Mutations in an antibody Fv modelled against a STAS domain-containing protein

The antibody covered an arginine-rich surface of a STAS domain-containing protein from a Deltaproteobacteria bacterium, made up of β-strands, their neighbouring loops and part of a helix. All structures and binding effects described here were computed, not measured.

Target: MAANFRISTRKDADGIHLRLQGDFDGSSAYELLNVLKSRCRGISRVFIHTGRLRSVHPFGLGVFGSNLDFLKNRAVRVVYCGRHAAEISPGVRP

Starting antibody: VH: DVQLVESGGGLVQPGGSRKLSCSASGFTFSDDYMHWVRQAPEKGLEWVAYILPDSSYKYYADTVKGRFTISRDDPKNTLFLQMTSLRSEDTAMYYCVRESEGYDGEFFDFWGQGTTLTVSS VL: DIVMTQATSSVPVTPGESVSISCRSSKSLEDLLGEESLYWFLQRPGQSPQLLIYRASNRASGVPDRFSGSGSGTAFTLTISRLEAEDVGVYYCMQGADFPYTFGAGTKLELK

This is the structural model for those sequences.
């Protein structure tokens, strides 16, 4: 687990906002996945804010992108925001 | 040192328009969430809007939604609030506020000195 | 919107005494991950607000240790021990748990 990785939350009328800070590695990716799985049930929209990430590691991207199948059966839209959004967003690379 | 300096206030007639500016220095402005907060004698402190670093997301208080637009010019370290259809209840001191990225999430850790908007005929 | 209530609008104070300021919220300020999204600000006369306490109990950088915050859920307290004359002004609580962020009406400390 990355010692400096942190997730904070906010909510508004549009949904739940998860703000990522620190280093996004494999343990960070699992932490984010656990929040999405267990704490975002019944939520129609989740925003993942990447602007406070210091670094994004390839293993973290692999772990995150490979473990999103649980979303297929949920009526949830995950929106990626900030300067690392393209890197972290699965299947949306220009 | 961190500085936030607001400008562009003054007297405006109801229904008018005004653009506030906030000049930032002493930190990496392009990395930070930025907010506008206003203070009126009878209404106290009221959060107005925020904007993400790349302008990828903006959110507004219901009291200003549809009339105010928050924006930023990151190369120039400047935050803006474009206001239209102004009403007397928009009269307030407007503060530019930084949302901290400190290790502990200190949040609204720096406030500018404010600029006064008066909406009156 | 989460309503933030500071029941006391003004407290006359004397330097050296201890004082506590209460803040209540209409909903729990514990966020999805268990953090208390409650903040305290001081606005001295003629100045903009200044962060004192973040996440209910943490002092911001440069804030003297005579300031302490406590509480959880819907009830929070700011305590100032051995008050100094420079501590006069208006104290605001704010919640950052849910948009829109909302502030209490303020509690003014003023010298007797």
């Amino acid at each position: 687990m990355a010692a400096n990785f942190r997730i904070s939350t906010r909510k508004d009328a549009d949904g739940i906002h998860l703000r990522l800070q620190g280093d996004f590695d494999g343990s960070s990716a699992y932490e984010l996945l656990n929040v999405l799985k267990s704490r975002c049930r019944g939520i129609s929209r989740v925003f993942i804010h990447t602007g406070r990430l210091r670094s994004v590691h390839p293993f973290g991207l692999g772990v995150f992108g490979s473990n999103l199948d649980f979303l297929k059966n949920r009526a949830v839209r995950v929106v990626y925001c900030g300067r690392h959004a393209a890197e972290i967003s699965p299947g949306v690379r220009p | 040192d961190v500085q936030l300096v607001e400008s562009g206030g003054g007297l405006v007639q109801p229904g008018g328009s005004r653009k506030l500016s906030c000049s930032a220095s002493g930190f990496t402005f392009s990395d930070d969430y930025m907010h506008w907060v206003r203070q009126a004698p009878e209404k106290g402190l009221e959060w107005v809007a925020y904007i993400l670093p790349d302008s990828s997301y903006k959110y507004y208080a219901d009291t200003v939604k549809g009339r105010f637009t928050i924006s930023r010019d990151d190369p120039k370290n400047t935050l803006f609030l474009q206001m239209t259809s102004l009403r007397s209840e928009d009269t307030a001191m407007y503060y530019c506020v930084r949302e901290s990225e400190g290790y502990d999430g200190e949040f609204f850790d720096f406030w500018g000195q404010g600029t006064t908007l008066t909406v009156s005929s | 919107d989460i309503v933030m209530t500071q029941a006391t609008s003004s407290v006359p104070v004397t330097p050296g005494e201890s004082v506590s300021i209460s803040c209540r919220s209409s909903k729990s300020l514990e966020d999805l991950l268990g953090e208390e999204s409650l903040y305290w600000f001081l606005q001295r006369p003629g100045q903009s607000p200044q962060l004192l306490i973040y996440r209910a109990s943490n002092r911001a950088s440069g804030v003297p240790d005579r300031f302490s915050g406590s509480g959880s859920g819907t009830a929070f307290t700011l305590t100032i021990s051995r008050l100094e004359a420079e501590d006069v002004g208006v104290y605001y609580c704010m919640q950052g748990a849910d948009f829109p962020y909302t502030f209490g009406a303020g509690t003014k400390l003023e010298l007797k």

The prefixes H: and L: mark the antibody's heavy and light chains, each numbered sequentially; residues without a prefix belong to the target. Each variant was made from, and compared with, the current lead, initially the starting antibody.

The first variant changed H:serine 56 to asparagine and L:glutamate 35 to leucine. The serine, in CDR-H2, had no stable target contact, and the glutamate, in CDR-L1, grazed Arg6. Predicted affinity was about the same. Neither replacement engaged the target, suggesting that both positions were peripheral.

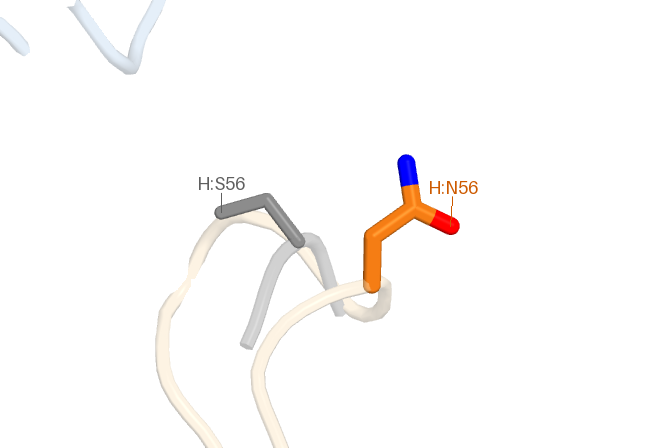
H:serine 56 to asparagine, with the old side chain (gray) overlaid on the new (orange) in the new pose; target residues, blue elsewhere, were too distant to draw. Each close-up shows one of several predicted models, with close polar atoms joined by dashes; the text goes by what most predictions agree on, which may be fewer bonds.

Changing L:glutamate 35 to tyrosine, again at the fringe of Arg6, was predicted to be harmless but brought no gain. Like leucine, tyrosine found no lasting partner.

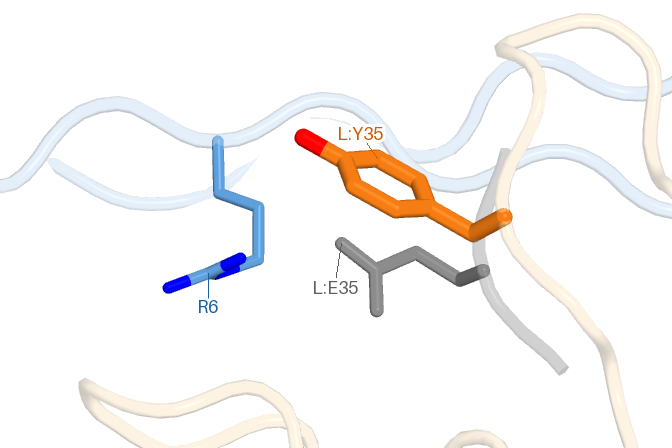
L:glutamate 35 to tyrosine, near Arg6.

In CDR-H1, mutating H:aspartate 32 to threonine replaced a residue salt-bridged to Arg52. The variant came out level in the prediction, and the starting antibody remained the current lead. The bridge disappeared, but new packing, including H:Tyr33 against Arg52, may have compensated.

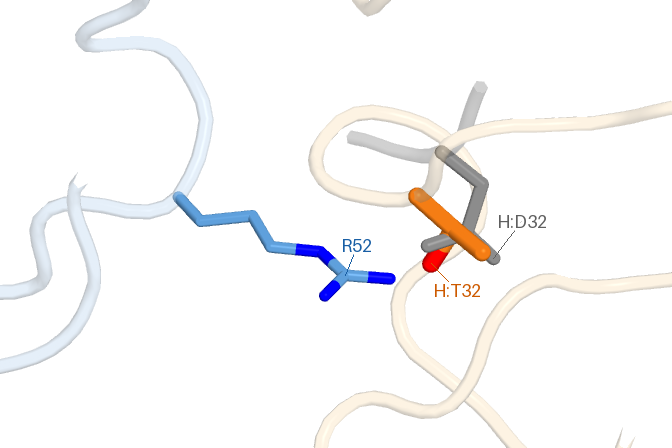
H:aspartate 32 to threonine, with Arg52.

The next variant combined H:leucine 52 to tyrosine in CDR-H2 with L:alanine 97 to valine in CDR-L3. The leucine had rested against His49, and the alanine had brushed Lys11. Predicted affinity was far higher, and this became the current lead. The tyrosine packed against both Arg19 and His49, while the valine's backbone hydrogen-bonded to that of Lys11. A broader ring and better backbone pairing could each have helped, but neither mutation was tested alone.

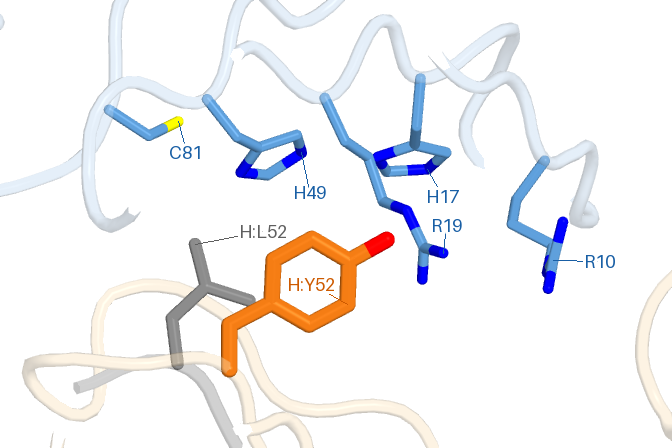
H:leucine 52 to tyrosine, with His17, Arg19 and His49.

Mutating H:tyrosine 52 to arginine exchanged that ring on Arg19 and His49 for a charged group. The variant was predicted to bind far worse. No reliable pose emerged, so repulsion from Arg19 was only a plausible explanation.

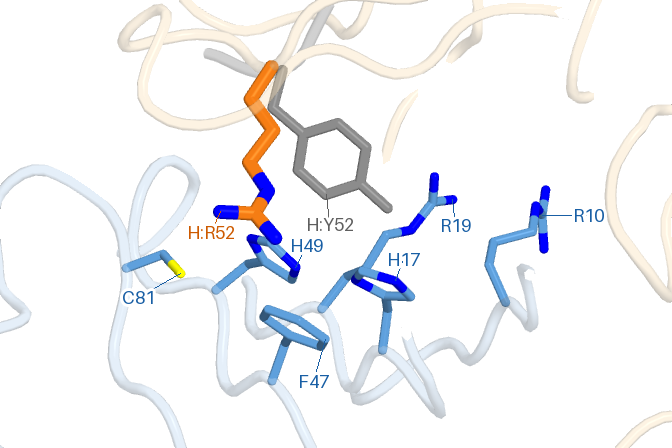
H:tyrosine 52 to arginine, overlaid on the earlier pose beside Arg19 and His49.

In CDR-H3, H:glutamate 99 to alanine altered a residue that formed salt bridges with Arg10 and Arg19. It came out far behind in the prediction. Alanine held on to neither arginine, probably leaving their clustered positive charge poorly balanced.

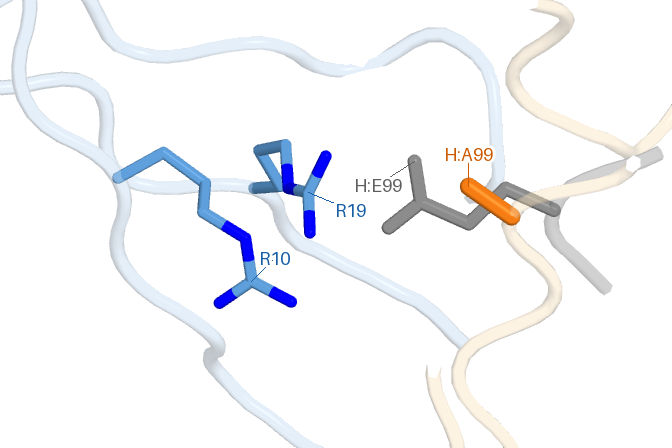
H:glutamate 99 to alanine, with Arg10 and Arg19.

H:glutamate 106 to leucine was paired with L:aspartate 31 to asparagine. The glutamate had packed against Arg10 and salt-bridged to it, whereas the aspartate had skimmed Thr9. Predicted affinity was lower. Asparagine settled against Thr9, but leucine made no stable contact. The lost charge pairing was a likely cause, though the mutations were not separated.

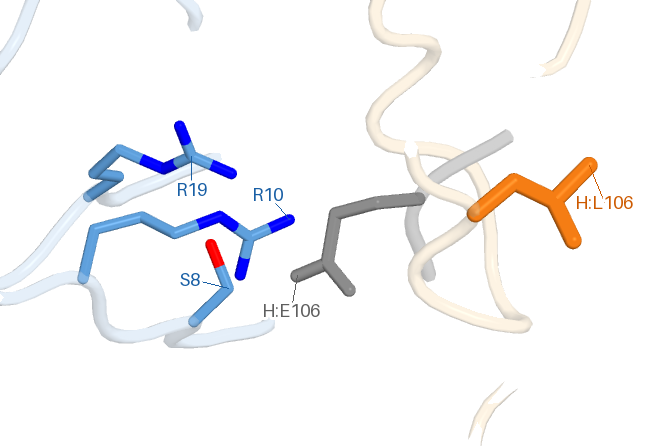
H:glutamate 106 to leucine, with Ser8, Arg10 and Arg19.

In CDR-H2, H:tyrosine 50 to arginine replaced a hydrogen-bond partner of Asp12. The mutation was predicted to be very harmful, and the complex could not be modelled with confidence. Although arginine can pair with aspartate, it may have fitted poorly here or been repelled by Arg10 and Arg19.

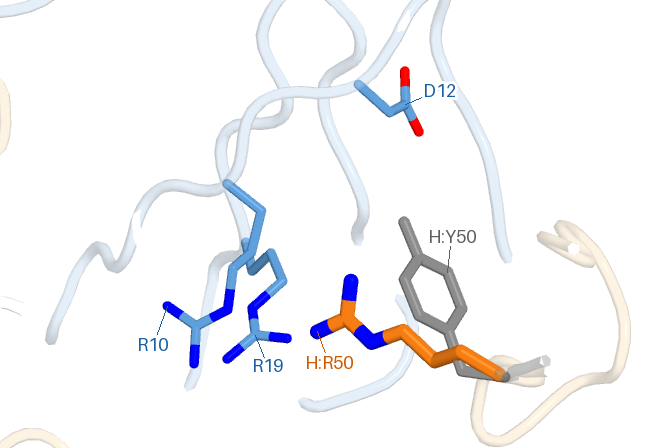
H:tyrosine 50 to arginine, overlaid on the earlier pose with Arg10, Asp12 and Arg19.

Another variant changed H:glutamate 106 to aspartate and L:phenylalanine 99 to arginine. The glutamate had paired with Arg10; the phenylalanine had lain against Arg10 and Asp12, its backbone hydrogen-bonded to that of Lys11. The pair was far inferior by the score. The shorter aspartate lost hold of Arg10, while the new arginine kept the phenylalanine's contacts but brought positive charge near Arg10 and Arg19. Both effects could have contributed.

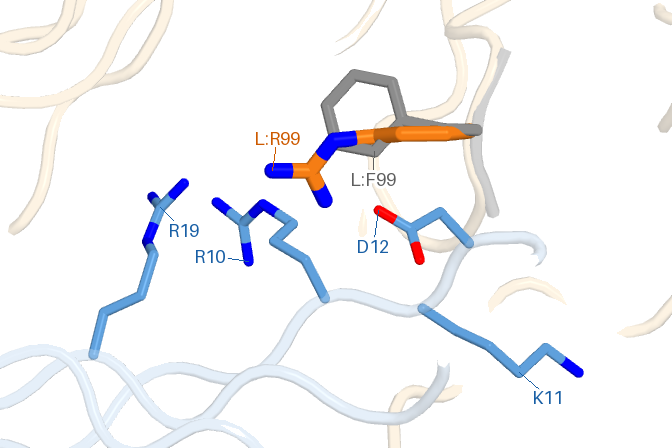
L:phenylalanine 99 to arginine, with Arg10, Lys11, Asp12 and Arg19.

H:tyrosine 57 to asparagine changed a CDR-H2 residue that hydrogen-bonded to Asp12 and Asp14 and covered His17, Phe47 and His49. This variant was predicted to bind worse. Asparagine retained only the bond to Asp14, suggesting that a small polar group could not substitute for the ring's packing.

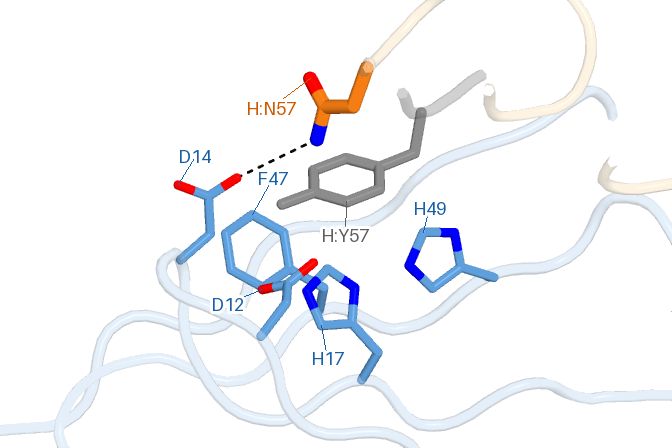
H:tyrosine 57 to asparagine, with Asp12, Asp14, His17, Phe47 and His49.

In CDR-L1, L:leucine 33 to phenylalanine enlarged a side chain nestled against Ile7, Thr9 and Val35. Predicted affinity was lower. The ring kept those contacts and added Ser8, but the backbone bond between L:Val97 and Lys11 vanished, perhaps because the extra bulk shifted the light chain.

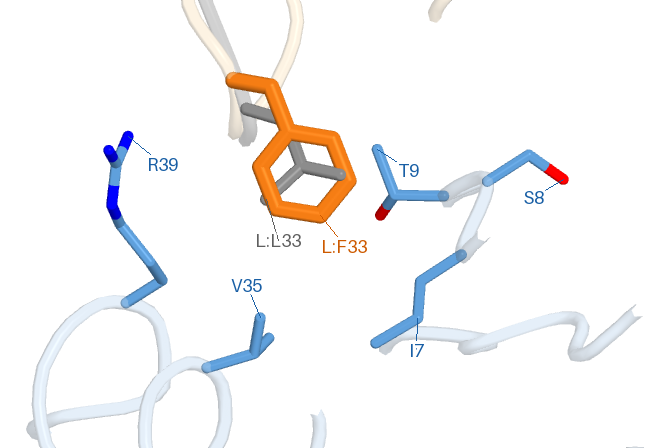
L:leucine 33 to phenylalanine, with Ile7, Ser8, Thr9 and Val35.

H:tyrosine 59 to valine was tried with L:aspartate 31 to glutamate. The tyrosine had leaned on Asp12 and hydrogen-bonded to the Ala13 backbone; the aspartate had only just reached Thr9. The variant came out behind in the prediction. Glutamate gained a hydrogen bond to Thr9, but valine scarcely met Asp12, and H:Tyr57 lost its bond to that residue. The looser hold around Asp12 probably outweighed the gain.

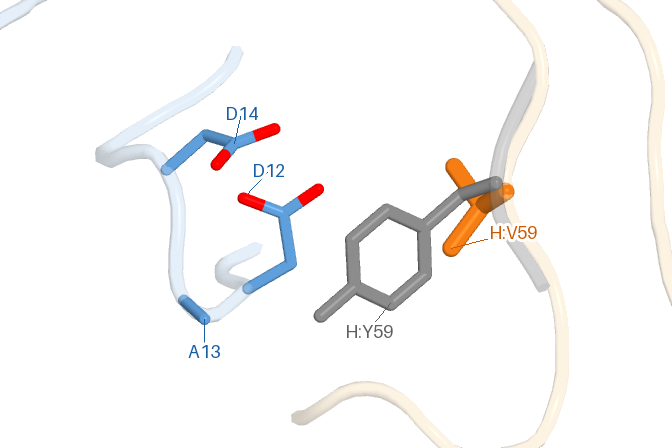
H:tyrosine 59 to valine, with Asp12, Ala13 and Asp14.

With H:tyrosine 50 to tryptophan, another aromatic group took the place of the ring hydrogen-bonded to Asp12. Predicted affinity was far lower. Tryptophan made no lasting contact, and nearby H:Tyr52, H:Pro53 and H:Asp54 each lost an interaction, as though the larger ring had displaced CDR-H2. Together with the arginine result, this suggested a need for tyrosine's shape and hydroxyl.

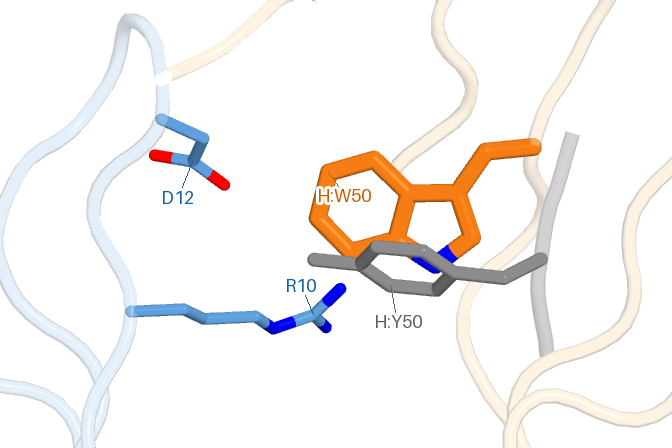
H:tyrosine 50 to tryptophan, with Arg10 and Asp12.

In CDR-L1, L:leucine 32 to isoleucine accompanied L:glycine 34 to proline. The leucine had packed against Thr9 and Arg39 and hydrogen-bonded through its backbone to Arg39, which the glycine touched lightly. The variant was predicted to bind far worse and gave no dependable pose to explain why. Either β-branching or proline's rigidity might have distorted the loop.

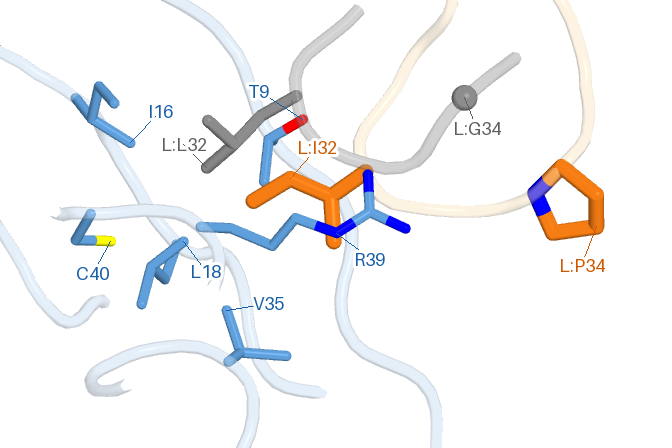
L:leucine 32 to isoleucine and L:glycine 34 to proline, with Thr9, Val35 and Arg39.

In CDR-L3, L:phenylalanine 99 to leucine replaced the ring lying on Arg10 and Asp12. The mutation was predicted to be helpful and was carried into the current lead. Leucine preserved that packing and the backbone bond to Lys11, while H:Tyr57 gained a hydrogen bond to His17. The unchanged local contacts did not explain the gain, though a smaller uncharged side chain may have fitted more easily.

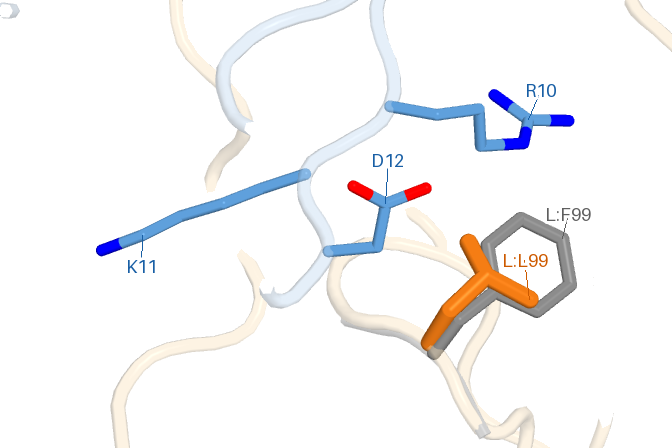
L:phenylalanine 99 to leucine, with Arg10, Lys11 and Asp12.

H:tyrosine 103 to glutamate was combined with L:aspartate 98 to glutamate. The tyrosine had grazed Arg6, and the aspartate had rested on Lys11. The variant was inferior by the score. L:Glu98 still met Lys11, but H:Glu103 found no partner, and H:Glu101 lost its packing against Gln21 and Arg52. An unpaired charge may have unsettled CDR-H3, although either mutation could have been responsible.

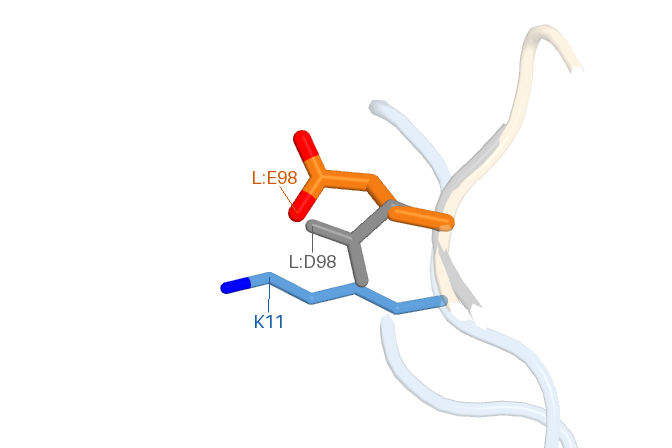
L:aspartate 98 to glutamate, with Lys11.

The best design overall carried H:leucine 52 to tyrosine, L:alanine 97 to valine and L:phenylalanine 99 to leucine. It had a confidently modelled interface and was predicted to bind far better than the starting antibody.

Final antibody: VH: DVQLVESGGGLVQPGGSRKLSCSASGFTFSDDYMHWVRQAPEKGLEWVAYIYPDSSYKYYADTVKGRFTISRDDPKNTLFLQMTSLRSEDTAMYYCVRESEGYDGEFFDFWGQGTTLTVSS VL: DIVMTQATSSVPVTPGESVSISCRSSKSLEDLLGEESLYWFLQRPGQSPQLLIYRASNRASGVPDRFSGSGSGTAFTLTISRLEAEDVGVYYCMQGVDLPYTFGAGTKLELK

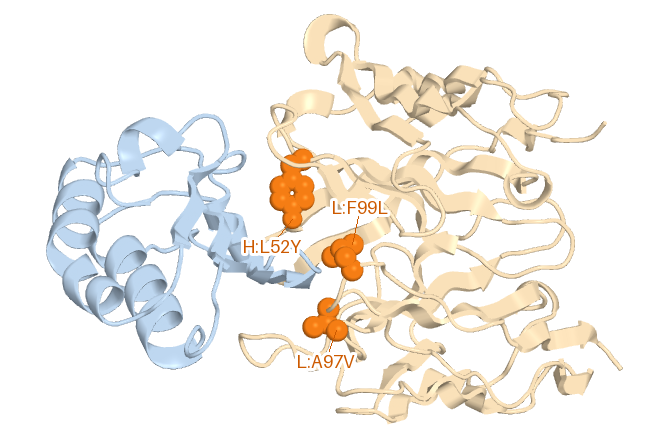
The final complex, with the target pale blue, the antibody pale orange and the mutated side chains as orange spheres.

Overall, the predictions favored acidic side chains placed to reach the target's arginines, especially H:Glu99 at Arg10 and Arg19 and probably H:Glu106, whereas the H:Asp32 salt bridge was dispensable. They favored tyrosines across the surface from Asp12 to His49: H:Tyr50, H:Tyr52, H:Tyr57 and, less certainly, H:Tyr59. In the light chain, they preferred L:Leu33 and L:Leu99 to phenylalanines, along with backbone pairing between CDR-L3 and Lys11. They disfavored added positive charge near Arg10 and Arg19, a larger ring in place of H:Tyr50, and the combined introduction of β-branching and proline into CDR-L1.